Editing a minibinder against an antirestriction protein from Moraxella

The binder covers a mostly helical surface of the Moraxella antirestriction protein, where aromatic and aliphatic side chains lie among polar and charged ones.

Target sequence: MNKLTVQEAKEFSIGVSTAQNPVLFPVADIAIANEQGRSEFLADHLGSRAAVAFKHCLYEIAGMLNEEYKGGYWEFAEMDDGKVFFCYPADDKLFTCANRLNYAEGVMDNKTFGFICSFIALGRAFYHINQSDAVLLSQKYHNARLWALEKLYNQVYDSQDADLIISYRKFSREFYKFTD

Starting binder: MRRQLRNIIKFLFYFVMLLILKVRERGSKNGGKEIIKNAKKGVELVDKLRKEGASSEEIANALEELYREL

In silico complex, binder last:
């Protein structure tokens, strides 16, 4: 087994993701809502009206990015002391994705797919709600973006873990490609 | 573009989007001028905080506080 140094990991060439080299979500320990916590999860984060808009957008975006998407059970997850949430399909498989609007293509696990879909849905739901509901939505959008691109970046690079740095670099590149 | 600057630009974009929603719901007769005036306040706040070395999170929080005061 050939382990890279931290400096080598920072310079490692990241190729286009494929089924053989997919993007995996770089954080293993996330707070997943249990059955008791699910019924009010989205409303607690967004308020009832924005939660409805978000959920509608989420499923539309999932179908847009993955043509084979047929619905299913979604998990609800939190990070950053509850400041960030996302939803992801419980089906632990690889998702082959394309965003026809910006020509992004890639292969990713369920959590990465869910995070990207959730983030796009936070932005898209903005167009379907009133000003009073939009403040929480905007806050959650900012928190998710800040977490993914600054807080997690700093945490990963401070860890001095070469494998985690490569995993994060793959994740962040996929996130930029699909959400830009 | 650095990660921080890219994020701050998105924070400002959504600040302006919030201003637009507020004007639409109030039915303000001076809506366009109000949006421009308040967007300038947002930009000025960001410029000030960046010069003071504020973090991206501090800047996002400050923009939300400004929005709530408008």
């Amino acid at each position: 087994m050939n382990k890279l140094t931290v400096q080598e990991a920072k310079e490692f060439s990241i190729g286009v993701s494929t089924a053989q080299n997919p993007v995996l979500f770089p954080v293993a320990d996330i707070a997943i809502a249990n059955e008791q916590g699910r019924s009010e999860f989205l409303a607690d984060h967004l308020g009832s009206r924005a939660a409805v808009a978000f959920k509608h957008c989420l499923y539309e975006i999932a179908g847009m990015l993955n043509e084979e998407y047929k619905g299913g059970y979604w998990e609800f997850a939190e990070m950053d002391d509850g400041k960030v949430f996302f939803c992801y399909p419980a089906d632990d498989k690889l998702f082959t994705c394309a965003n026809r609007l910006n020509y992004a293509e890639g292969v990713m696990d369920n959590k990465t797919f869910g995070f990207i879909c959730s983030f796009i849905a936070l932005g898209r739901a903005f167009y379907h709600i009133n000003q009073s509901d939009a403040v929480l939505l905007s806050q959650k959008y900012h928190n998710a973006r800040l977490w993914a691109l600054e807080k997690l970046y700093n945490q990963v690079y401070d860890s001095q873990d070469a494998d985690l740095i490569i995993s994060y670099r793959k994740f962040s590149r996929e996130f930029y490609k699909f959400t830009d | 573009m650095r990660r921080q600057l890219r994020n701050i630009i998105k924070f400002l974009f959504y600040f302006v989007m919030l201003l637009i929603l507020k004007v639409r719901e109030r039915g303000s007769k001076n809506g366009g001028k109000e949006i421009i005036k308040n967007a300038k306040k947002g930009v000025e706040l960001v410029d000030k905080l960046r010069k003071e070395g504020a973090s991206s999170e501090e800047i996002a929080n400050a923009l939300e506080e400004l929005y709530r005061e408008l």

The 70-residue binder meets this surface with helices 1 and 3. All structures and binding outcomes here are computer predictions, not measurements. Each trial is compared with the parent sequence, the best binder so far.

1. When you change asparagine 7 to serine in helix 1, predicted affinity rises. Serine keeps the hydrogen bonds to target Arg145 and Glu150 without packing against them, so a smaller polar group may fit more comfortably. The edit is carried forward.

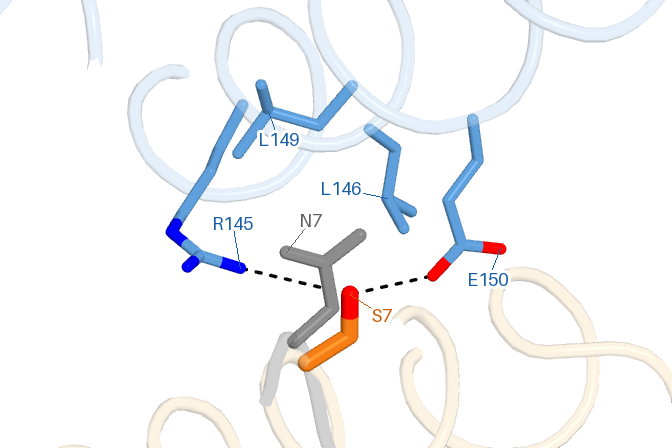
Asparagine 7 (gray) to serine (orange), with target Arg145 and Glu150 in blue. Dashes in these pictures mark polar contacts in a single prediction; the text goes by what most predictions agree on, which may be fewer bonds.

2. Predicted binding after changing lysine 10 to valine: sharply reduced. In the parent sequence, this helix 1 lysine lies against target Arg145. The variant cannot be placed reliably on the target, so its contacts offer no explanation. The edit is dropped.

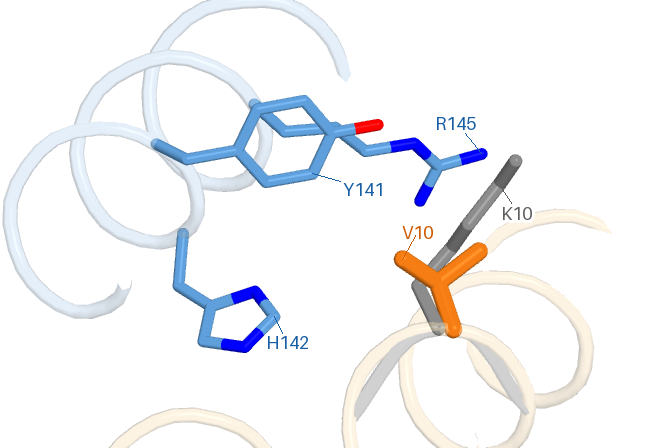
Lysine 10 to valine, overlaid on the earlier pose, near target Arg145.

3. The binder with tyrosine 14 to tryptophan and glutamate 64 to isoleucine is a stronger predicted hit than the parent sequence. On helix 1, tryptophan keeps target Phe126, Tyr141 and His142 and also reaches Gly123. On helix 3, isoleucine stays against target Val135 and trades a hydrogen bond to Gln139 for packing. Either may help by burying more nonpolar surface, and both are kept.

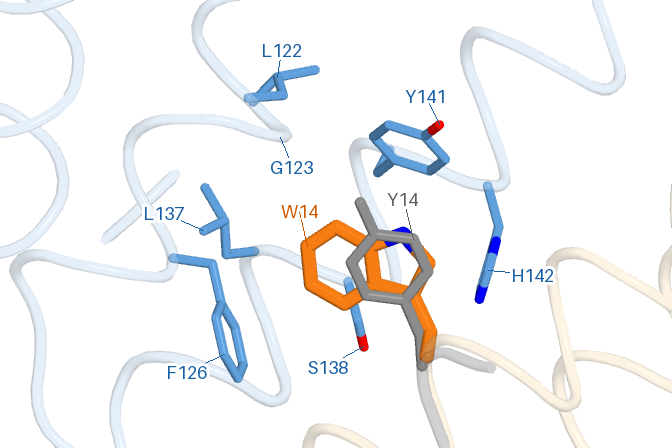
Tyrosine 14 to tryptophan, with target Gly123, Phe126, Tyr141 and His142.

4. Predicted affinity for the variant with arginine 3 to tyrosine and methionine 17 to leucine goes down steeply. Binder position 3 loses its hydrogen bond to the target's Leu149 backbone and its contact with Tyr153. Leucine keeps target Phe126 but loses Tyr127. Either loss on helix 1 could be responsible, and neither edit stays.

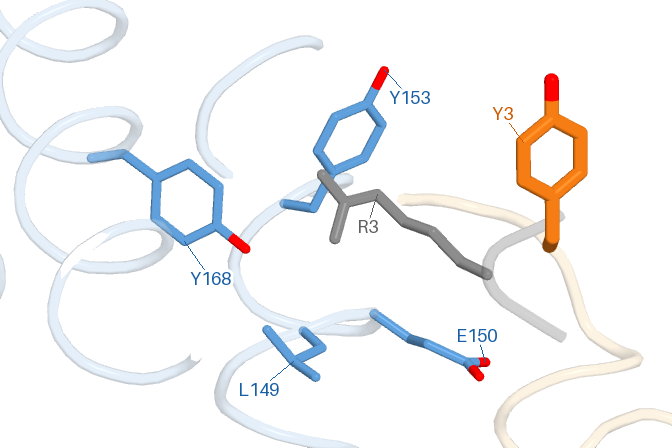
Arginine 3 to tyrosine, with target Leu149 and Tyr153.

5. From what the model says, changing tryptophan 14 to phenylalanine and isoleucine 64 to tyrosine likely diminishes binding. The smaller ring at 14 gives up target Gly123 and picks up Ser138, while tyrosine keeps target Val135 and Gln139. These contacts single out neither edit, and both are discarded.

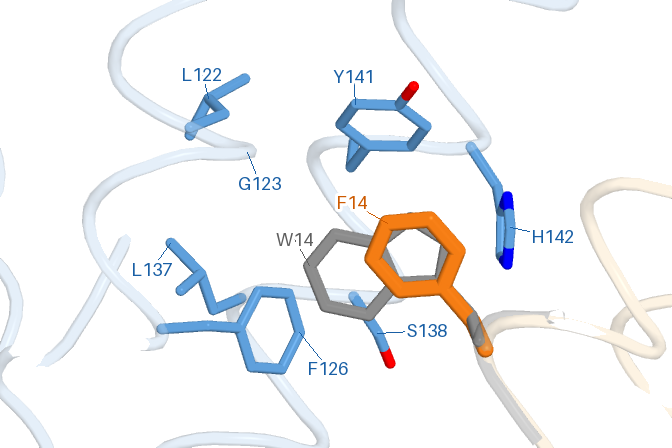
Tryptophan 14 to phenylalanine, with target Gly123, Phe126 and Ser138.

6. In silico, affinity with isoleucine 64 to tyrosine alone declines relative to the parent sequence. Yet tyrosine adds packing against target Ser138 and His142, and hydrogen bonds to Ser138 and Gln139. Accommodating a bulky ring and its hydroxyl may cost more than these contacts return. Isoleucine stays.

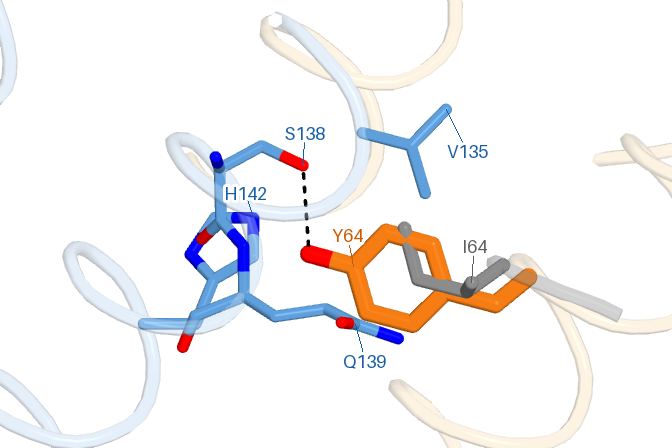
Isoleucine 64 to tyrosine, with target Val135, Ser138, Gln139 and His142.

7. When you change tyrosine 67 to arginine in helix 3, predicted affinity falls. Arginine still touches target Val135 and hydrogen-bonds to Gln131, but no longer packs against that glutamine. Binder Met17 and Ile64 also lose packing. The flat ring may seat the binder better, and it is retained.

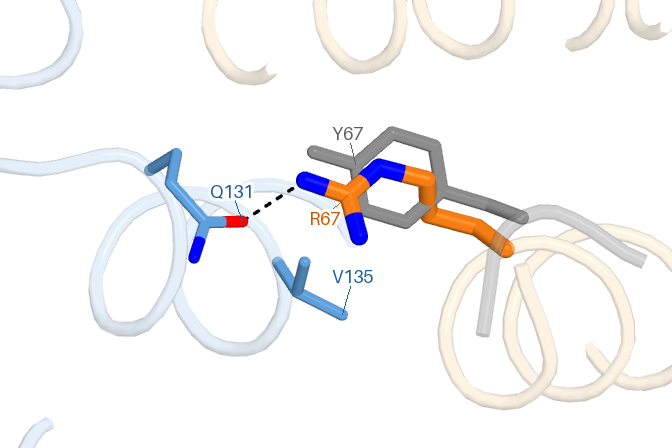
Tyrosine 67 to arginine, with target Gln131 and Val135.

8. Predicted binding after changing lysine 10 to valine and alanine 60 to leucine: improved. Valine rests against target Arg145 as lysine does. On helix 3, leucine presses against target His142, which alanine only grazes, plausibly filling a gap. The same valine fares badly in trial 2, but binder positions 14 and 64 have also changed since, so leucine cannot take sole credit. Both edits are carried forward.

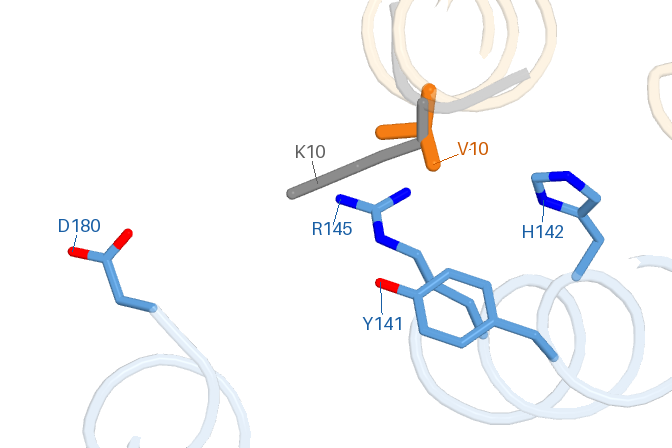
Lysine 10 to valine, with target Tyr141, His142 and Arg145.

9. The binder with phenylalanine 11 to methionine is predicted to be a hit comparable to the parent sequence. Either side chain reaches from helix 1 to target His142 and Leu146, suggesting that hydrophobic bulk matters more here than aromaticity. Phenylalanine stays.

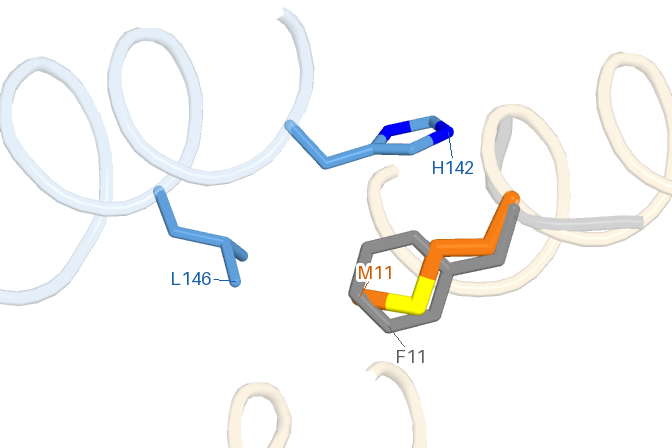
Phenylalanine 11 to methionine, with target His142 and Leu146.

10. Predicted affinity for the variant with phenylalanine 11 to methionine and arginine 68 to lysine stays about the same. Methionine again preserves the packing. At position 68 on helix 3, both basic side chains merely brush target Val135, so little seems at stake. Neither edit is kept.

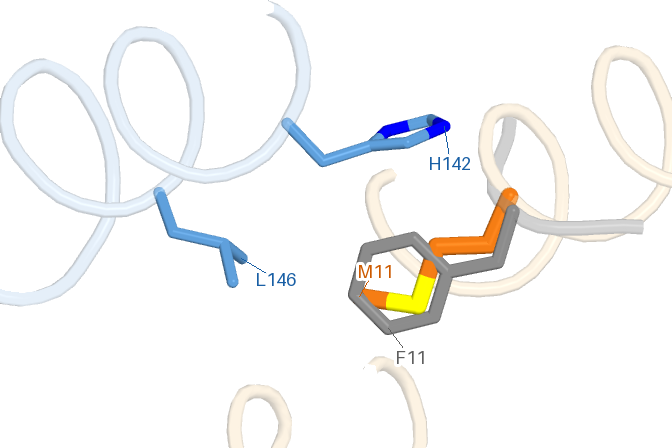
Phenylalanine 11 to methionine, beside target His142 and Leu146.

11. From what the model says, changing methionine 17 to isoleucine and glycine 31 to proline likely diminishes binding. The shorter, branched isoleucine loses hold of target Phe126 and Tyr127. Binder position 31 makes no lasting target contact in either form, but proline could distort helix 2, so the cause is ambiguous. Both edits are dropped.

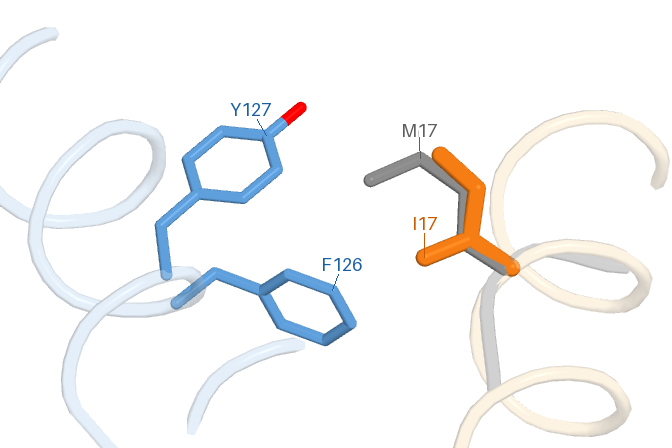
Methionine 17 to isoleucine, with target Phe126 and Tyr127.

12. In silico, affinity with leucine 5 to glutamate is on par with the parent sequence. Neither side chain at this helix 1 position engages the target, which probably explains why a new charge is tolerated. Leucine remains.

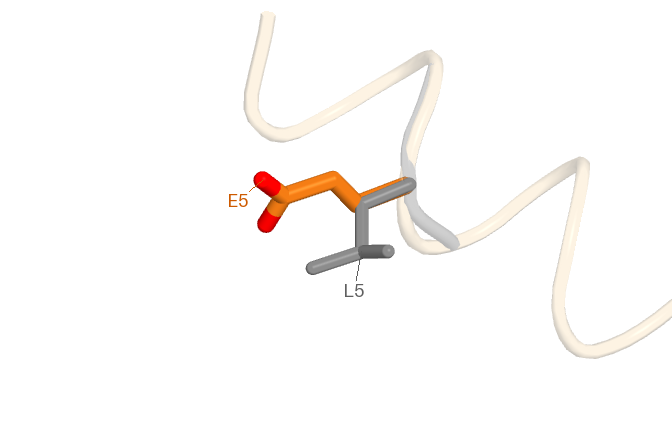
Leucine 5 to glutamate, with no target residue near enough to draw.

13. When you change phenylalanine 11 to methionine and arginine 68 to glutamate, predicted affinity holds. Methionine covers target His142 and Leu146 as before, and glutamate only skims Val135. Even a charge reversal seems unimportant at this edge of the interface. The parent sequence stands.

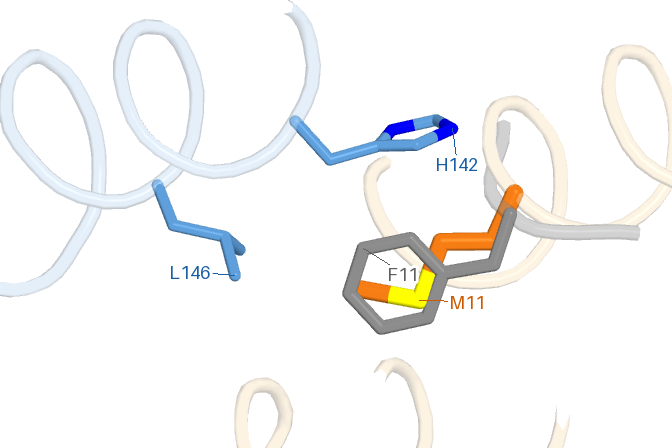
Phenylalanine 11 to methionine, near target His142 and Leu146.

14. Predicted binding after changing lysine 22 to glycine and glutamate 57 to leucine: greatly reduced. Leucine on helix 3 cannot form glutamate's salt bridges to target Lys83 and Lys151. Glycine gives up most of the contact with target Gln131 and may loosen helix 1. Either could account for the drop, and neither is kept.

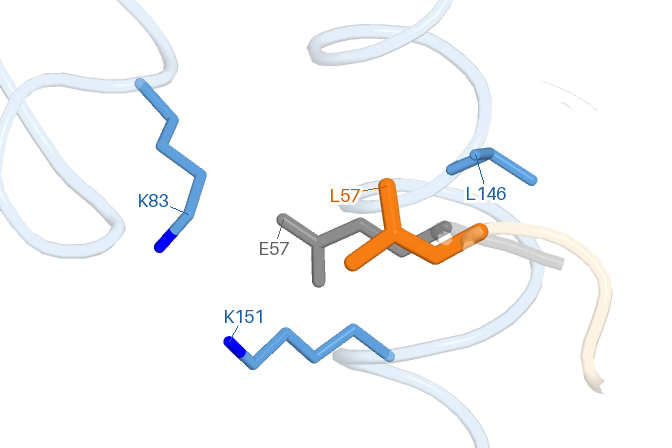
Glutamate 57 to leucine, with target Lys83, Leu146 and Lys151.

15. The binder with arginine 3 to phenylalanine is a weaker predicted hit than the parent sequence. The ring keeps target Tyr153 and adds Glu150, but cannot donate a hydrogen bond to the Leu149 backbone. Tyrosine also loses that bond in trial 4, which suggests it matters. Arginine stays.

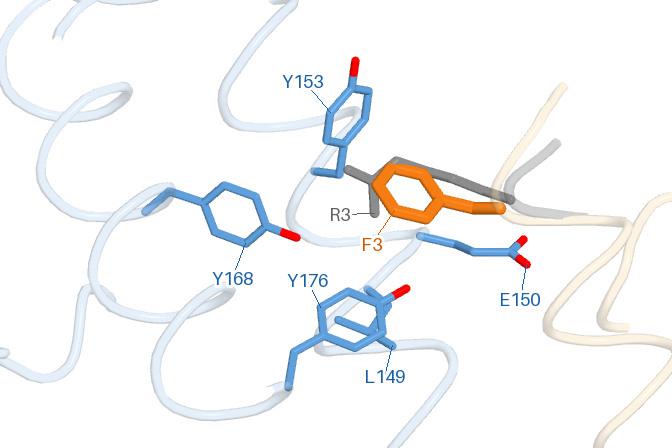
Arginine 3 to phenylalanine, with target Leu149, Glu150 and Tyr153.

16. Predicted affinity for the variant with lysine 22 to leucine and isoleucine 64 to phenylalanine goes down sharply. The original side chains lie against target Gln131 and Val135, respectively, but the variant has no dependable placement to interpret. A poor fit for rings at 64 would agree with trial 6, though leucine may contribute. Both edits are discarded.

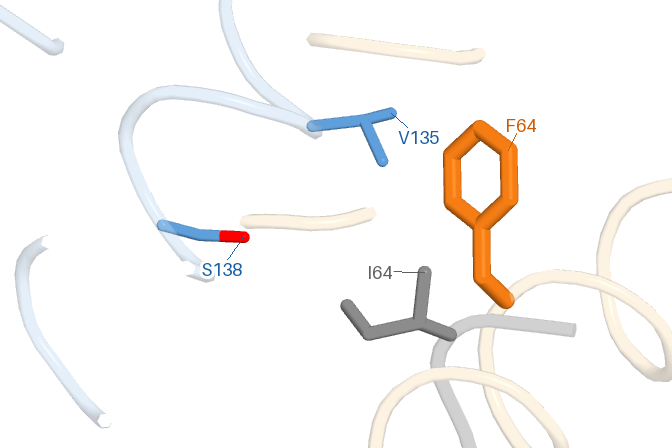
Isoleucine 64 to phenylalanine, overlaid on the earlier pose, near target Val135 and Ser138.

17. From what the model says, changing serine 7 to histidine and phenylalanine 11 to leucine likely diminishes binding greatly. Histidine hydrogen-bonds to target Arg145 instead of Glu150 and presses against Leu146, Leu149 and Glu150. The new leucine keeps target His142 but loses Leu146. Crowding at 7 and reduced reach at 11 are both plausible causes. Neither edit is kept.

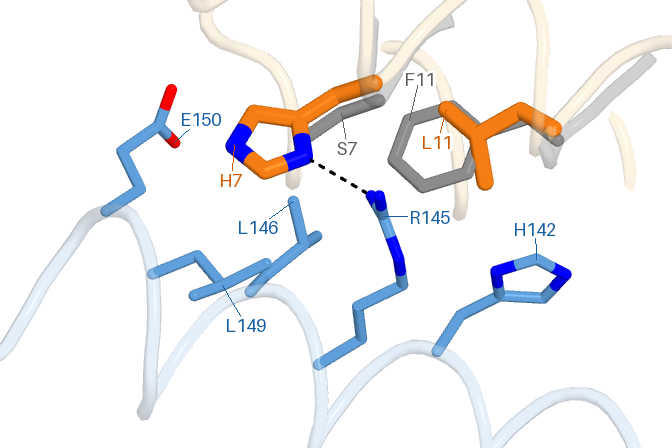
Serine 7 to histidine and phenylalanine 11 to leucine, with target His142, Arg145, Leu146 and Glu150.

18. In silico, affinity with tryptophan 14 to asparagine and asparagine 61 to leucine declines steeply. The new asparagine hydrogen-bonds to target Ser138 and His142 but abandons Gly123, Phe126 and Tyr141. Position 61 on helix 3 hardly meets target Gln139 in either form, so the lost ring is the likelier cause, though it is not isolated. The parent sequence stands.

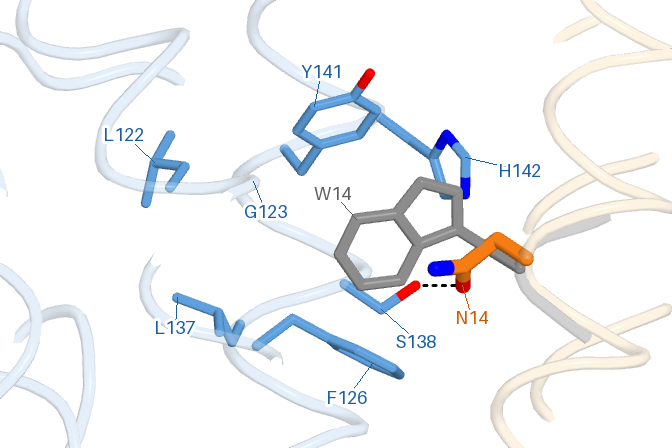
Tryptophan 14 to asparagine, with target Phe126, Ser138, Tyr141 and His142.

The best design comes from trial 8 and is predicted to bind far better than the start. It carries asparagine 7 to serine, lysine 10 to valine, tyrosine 14 to tryptophan, alanine 60 to leucine and glutamate 64 to isoleucine.

Final binder: MRRQLRSIIVFLFWFVMLLILKVRERGSKNGGKEIIKNAKKGVELVDKLRKEGASSEEILNALIELYREL

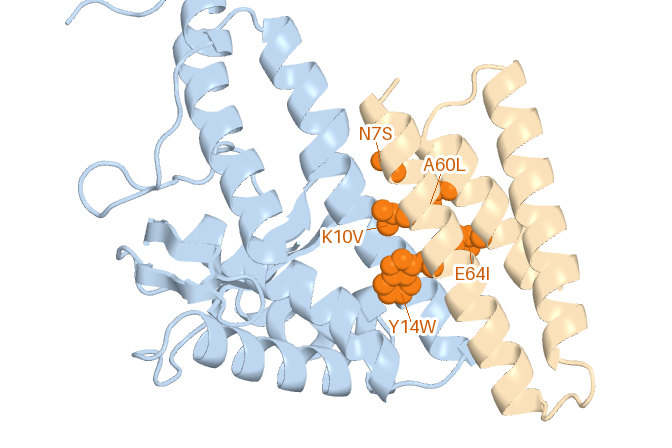
The final complex, with the target pale blue, the binder pale orange and side chains that differ from the start as orange spheres.

Against this target, the predictions favor a hydrophobic center. On binder helix 1, that means a large aromatic at 14 against target Phe126, Tyr141 and His142, methionine at 17 reaching Tyr127, and phenylalanine or methionine at 11, alongside binder Val10, Leu18 and Leu21. On helix 3, they favor aliphatic side chains at 60 and 64, against target His142 and Val135, and tyrosine at 67.

Around that center, the favored design keeps polar partners: binder Arg3 for the target's Leu149 backbone, a small serine at 7 for target Glu150, and binder Glu57 for target Lys83 and Lys151. Binder positions 5 and 68 appear tolerant. Single edits argue against phenylalanine at 3, tyrosine at 64 and arginine at 67, and valine at 10 appears to depend on its neighbors. Paired edits caution, less firmly, against a small polar residue at 14, bulk at 7, branching at 17, and replacing binder Lys22 or Glu57.